Engineer: A lone phenylalanine stands out among the mostly small helical residues at this site on antibiotic biosynthesis monooxygenase, our target for a 77-residue minibinder.

Target sequence: MIFIAVRFDVRPEHSDNWLTLVDDFTRATRNEPGNLFYDWSRSVDDPNKYTLLEAFADAEAGAAHVASEHFKAGMDTLAGAIAKTPEIIHVEVPGQGWSAMAELSPRP

Starting binder: MSRREAARIALRRLYRRSERAARTFERAARALFENTDPDSVFSRILYDYFFRLGADFLAGEISDEELDRRLRAVYLQ

Analyst: That is the target's Phe71, and the site spans both helix and strand. All structures and binding changes here are computed predictions, unconfirmed by measurement.

Engineer: What does the first trial, Phe42→Leu + Asp48→Tyr in the binder, do?

Analyst: It is predicted to bind far worse than the starting design, with no reliable placement on the target. Phe42, on the binder's third helix, nestles against the target's Ile4, Val66, Phe71 and Ile88, while Asp48 only grazes His90. Leucine may fill that hydrophobic patch less well, but either substitution could be responsible.

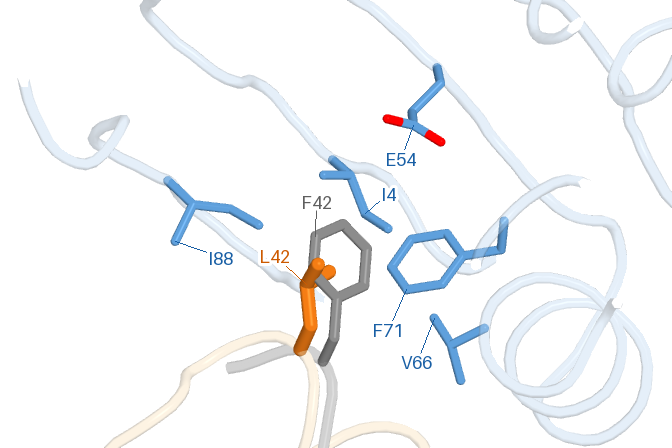
Phe42→Leu near the target's Ile4, Val66, Phe71 and Ile88, with the old side chain gray, the new one orange and target residues blue. Dashes in these pictures mark polar contacts in a single prediction; the text goes by what most predictions agree on, which may be fewer bonds.

Engineer: What about Arg70→Ile, on the fourth helix?

Analyst: Predicted binding is worse, and the binder's position becomes uncertain. Arg70 only brushes the target's Glu60, but isoleucine removes a positive charge near that acid, which may matter.

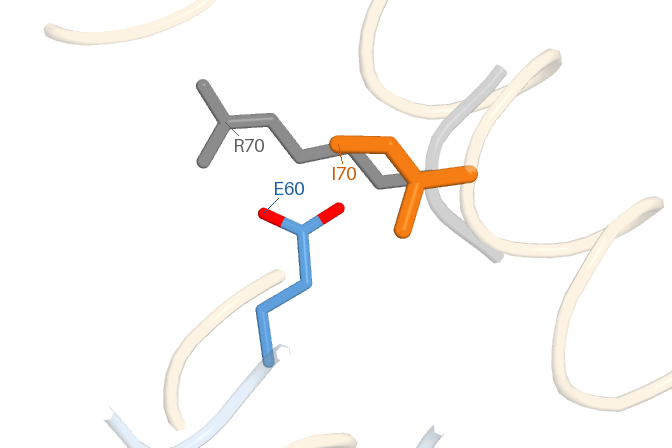
Arg70→Ile beside the target's Glu60.

Engineer: And Ile45→Gly, on the third helix?

Analyst: That is predicted to bind far worse, with no dependable binding arrangement. Ile45 rests on the target's Gly62, Val66 and His90, spanning helix and strand. Glycine probably leaves a cavity and loosens the binder's helix.

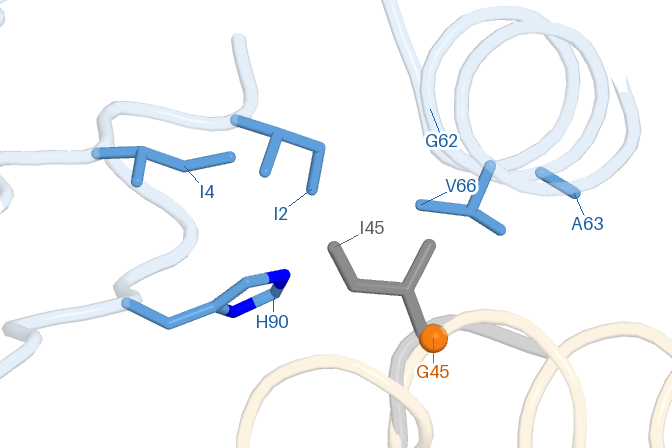
Ile45→Gly near the target's Gly62, Val66 and His90.

Engineer: How does Ile45→Asn fare?

Analyst: Far worse than the start in predicted binding, again without a clear docking position. Asparagine restores some bulk, but its amide likely pays for shedding water where isoleucine offers a nonpolar surface.

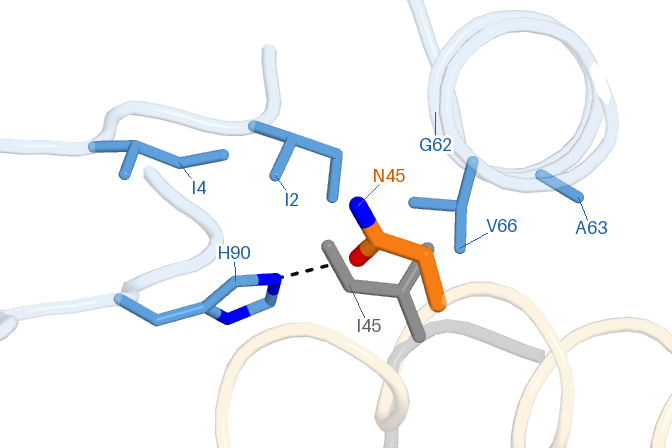
Ile45→Asn near the target's Gly62, Val66 and His90.

Engineer: What comes of Val41→Thr + Ile45→Val + Leu46→Phe + Arg52→Pro?

Analyst: The variant is predicted to bind far worse, and its placement is unresolved. Originally, Val41 leans on the target's Ile88 and His90, Leu46 covers Ala63 and Val66, and Arg52 touches Ala59 and forms a salt bridge with Glu92. Added polarity at 41, lost bulk at 45, crowding at 46 and a helix-breaking proline are all plausible causes.

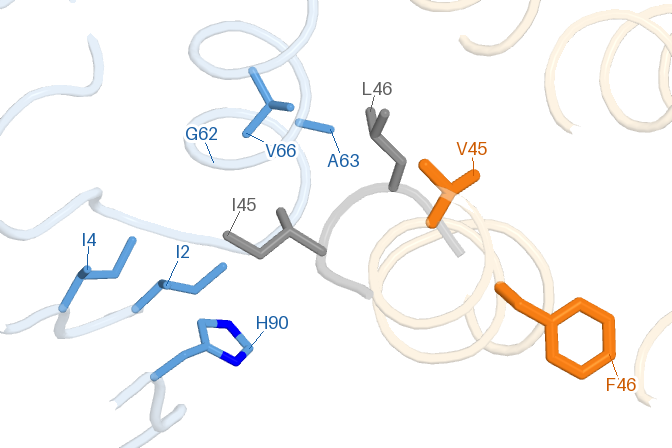
Ile45→Val + Leu46→Phe, laid onto the earlier design's pose, near the target's Gly62, Ala63, Val66 and His90.

Engineer: Take Arg44→His + Ile45→Val + Leu46→Pro + Tyr49→Glu.

Analyst: Binding is predicted to be far worse, with no convincing complex. Arg44 merely skims the target's His90, but Tyr49 lies across Ala59, Glu60 and Ala63 and hydrogen-bonds to Glu60. Glutamate could repel that acid and proline could distort the helix, though no single substitution can be blamed.

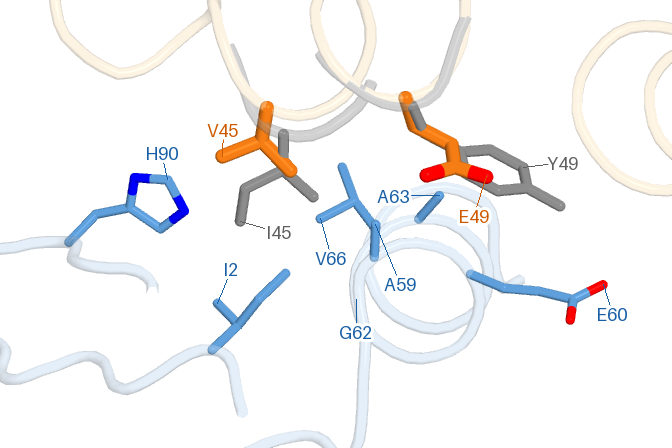
Ile45→Val + Tyr49→Glu, laid onto the earlier design's pose, near the target's Ala59, Glu60, Val66 and His90.

Engineer: What does Ile45→Gln give?

Analyst: It too is predicted to bind far worse, and no position is trustworthy. Glutamine is longer than asparagine and suits helices better, so the spot by the target's Gly62 and Val66 seems to need nonpolar bulk.

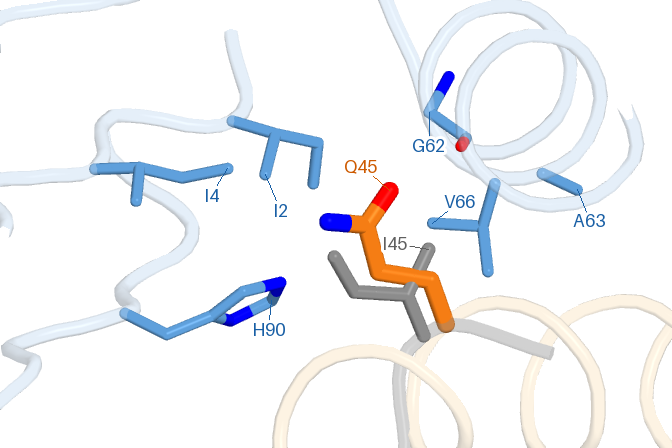
Ile45→Gln near the target's Gly62, Val66 and His90.

Engineer: And Phe42→Leu + Tyr49→Ala + Arg70→Met + Gln77→Asp?

Analyst: Predicted binding is far worse, with the docking left in doubt. The binder gives up the aromatic rings at 42 and 49, the group that hydrogen-bonds to the target's Glu60, and the positive charge near it. The terminal Gln77 has only a glancing contact with Ala67 to lose. These effects cannot be separated.

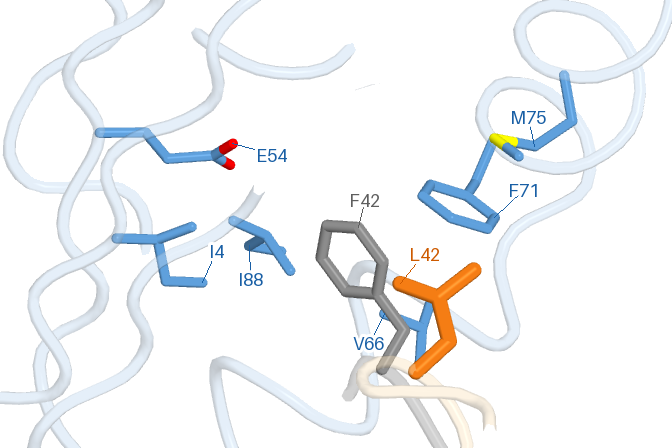
Phe42→Leu near the target's Ile4, Val66, Phe71 and Ile88.

Engineer: What happens with Arg44→Glu?

Analyst: It is predicted to bind about as well as the start, which remains the current lead. Both side chains just graze the target's His90, so this edge position appears to tolerate a charge reversal.

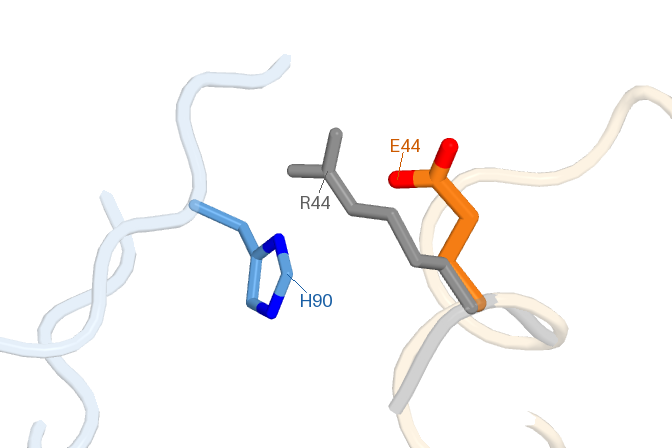
Arg44→Glu beside the target's His90.

Engineer: How about Arg44→Leu + Ile45→Gln?

Analyst: The pair is predicted to bind far worse and has no reliable placement. Glutamine at 45 does that alone, and a neighboring leucine apparently cannot replace isoleucine's packing against the target's Gly62, Val66 and His90.

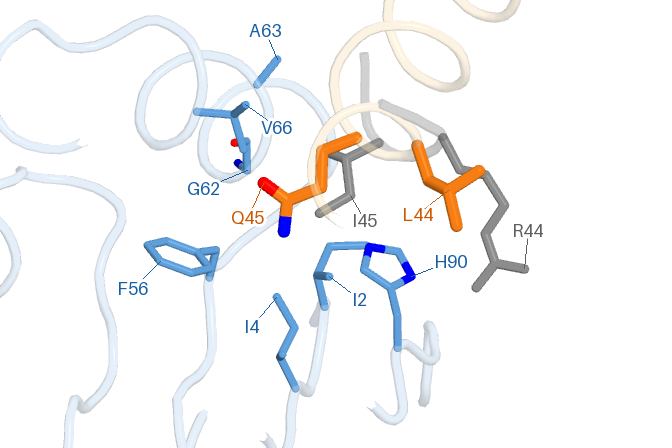
Arg44→Leu + Ile45→Gln near the target's Gly62, Val66 and His90.

Engineer: What do Tyr15→Arg + Arg52→Gln do?

Analyst: Together they are predicted to bind better, and this becomes the current lead. Position 15, on the first helix, has no persistent target contact before or after. Gln52 loses arginine's contact with the target's Ala59 and its salt bridge to Glu92. That bridge is evidently dispensable here, but the contacts do not explain the gain, and neither substitution can claim it alone.

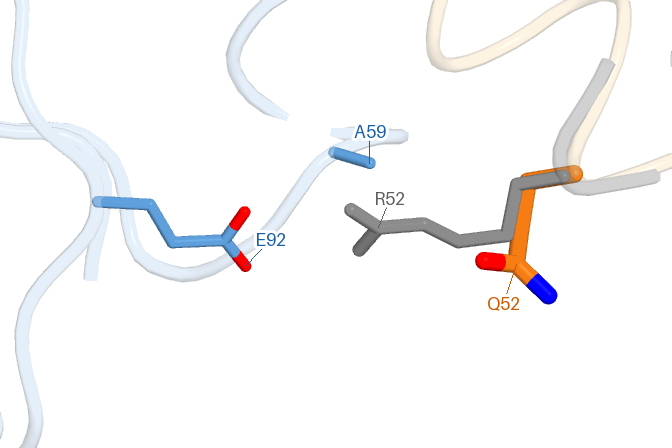
Arg52→Gln near the target's Ala59 and Glu92.

Engineer: On that lead, what does Phe42→Pro do?

Analyst: It is predicted to bind worse. Proline still meets the target's Val66 and Phe71 but loses Ile4 and Ile88, suggesting that its small ring cannot reach the strands.

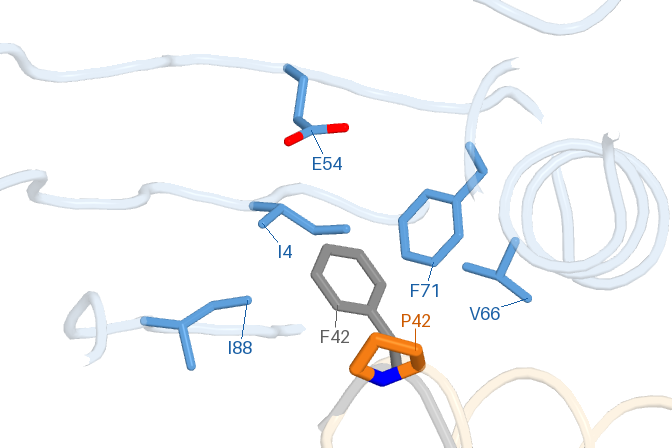
Phe42→Pro near the target's Ile4, Val66, Phe71 and Ile88.

Engineer: And Arg70→Lys?

Analyst: This one is predicted to bind better and is carried forward as the current lead. Arginine's faint contact with the target's Glu60 becomes a salt bridge with lysine. Given the isoleucine result, positive charge seems useful here, and lysine apparently positions it better.

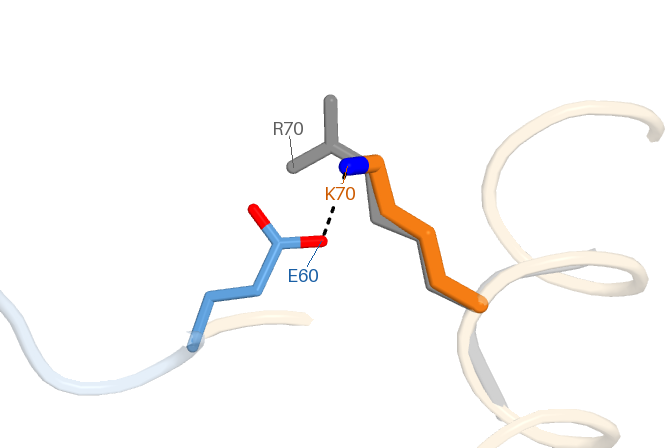
Arg70→Lys beside the target's Glu60.

Engineer: What does Phe42→Pro give with Lys70 in place?

Analyst: It is predicted to bind worse than the current lead. Once more, proline keeps the target's Val66 and Phe71 while letting go of Ile4 and Ile88, so the penalty holds in both backgrounds.

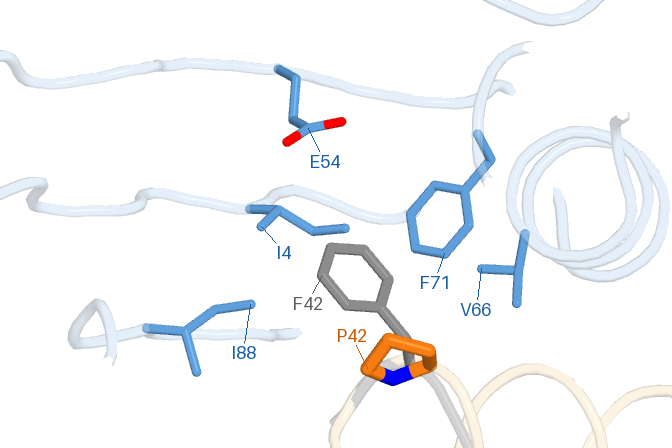
Phe42→Pro near the target's Ile4, Val66, Phe71 and Ile88.

Engineer: What about Phe42→Leu by itself?

Analyst: Predicted binding is worse. Leucine retains the target's Val66, Phe71 and Ile88 but loses Ile4, and a new hydrogen bond from the binder's Arg44 to the backbone of His90 does not make up the difference. Both leucine and proline probably fill this patch less fully than an aromatic ring.

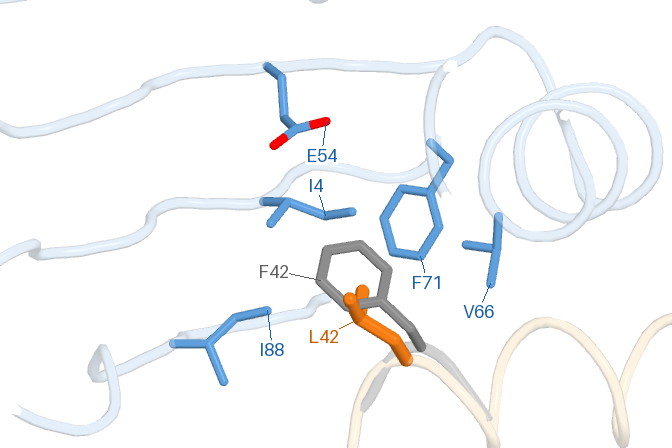
Phe42→Leu near the target's Ile4, Val66, Phe71 and Ile88.

Engineer: How does Ser2→Thr + Asp37→Ile + Tyr47→Phe + Gln77→Asp fare?

Analyst: It is predicted to bind better and becomes the current lead. Loop positions 2 and 37, and position 47 on the third helix, make no lasting target contact in either form. Asp77 gives up glutamine's slight touch on the target's Ala67. The contacts offer no explanation, and no substitution can be singled out.

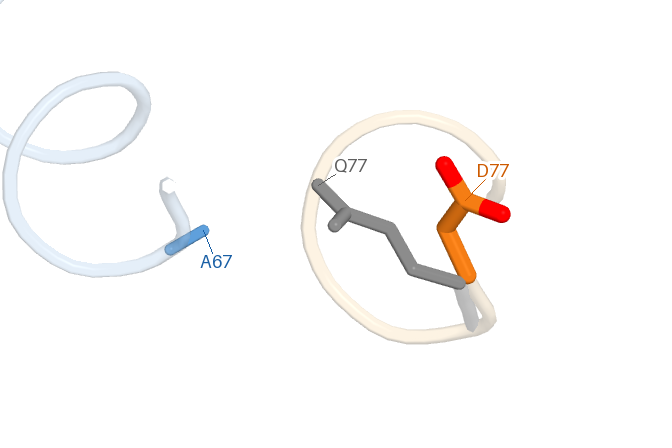
Gln77→Asp near the target's Ala67.

Engineer: Which design is best overall?

Analyst: That one, which is predicted to bind far better than the start, with a confidently modelled interface. It carries Ser2→Thr + Tyr15→Arg + Asp37→Ile + Tyr47→Phe + Arg52→Gln + Arg70→Lys + Gln77→Asp.

Final binder: MTRREAARIALRRLRRRSERAARTFERAARALFENTIPDSVFSRILFDYFFQLGADFLAGEISDEELDRKLRAVYLD

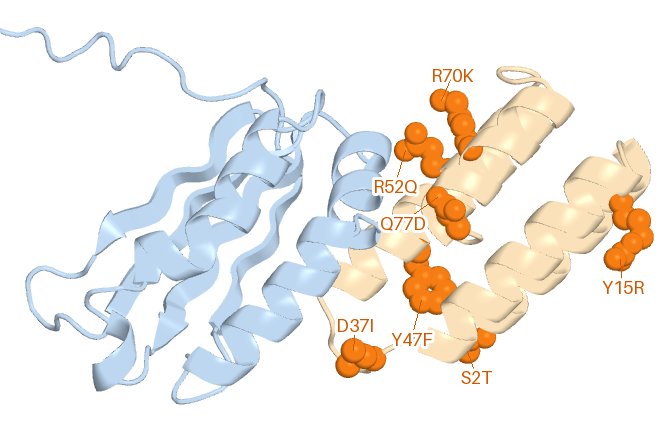
The whole final complex, with the target pale blue, the binder pale orange and side chains that differ from the start as orange spheres.

Engineer: So what does this target want from a binder?

Analyst: The predictions favor a hydrophobic face on the third helix. In the final model, the binder's Phe42 sits against the target's Val66, Phe71 and Ile88, though no longer Ile4, and Ile45 rests on Gly62 and His90. Single substitutions support keeping an aromatic ring at 42 and nonpolar bulk at 45. Val41 covers Ile88 and His90, Leu46 covers Ala63 and Val66, and Val74 on the fourth helix meets Ala63, but none of these is tested alone.

Around that core, the target's Glu60 takes a hydrogen bond from Tyr49, also untested alone, and a salt bridge from Lys70, the favored residue at that position. Arg44 ends up hydrogen-bonded to His90, although the starting design tolerates glutamate there. The binder's Asp48 lies near the target's Glu92, a possible repulsion that remains unresolved. The predictions argue against glycine or polar amides at 45, leucine or proline at 42, and trading the positive charge at 70 for a hydrophobic side chain.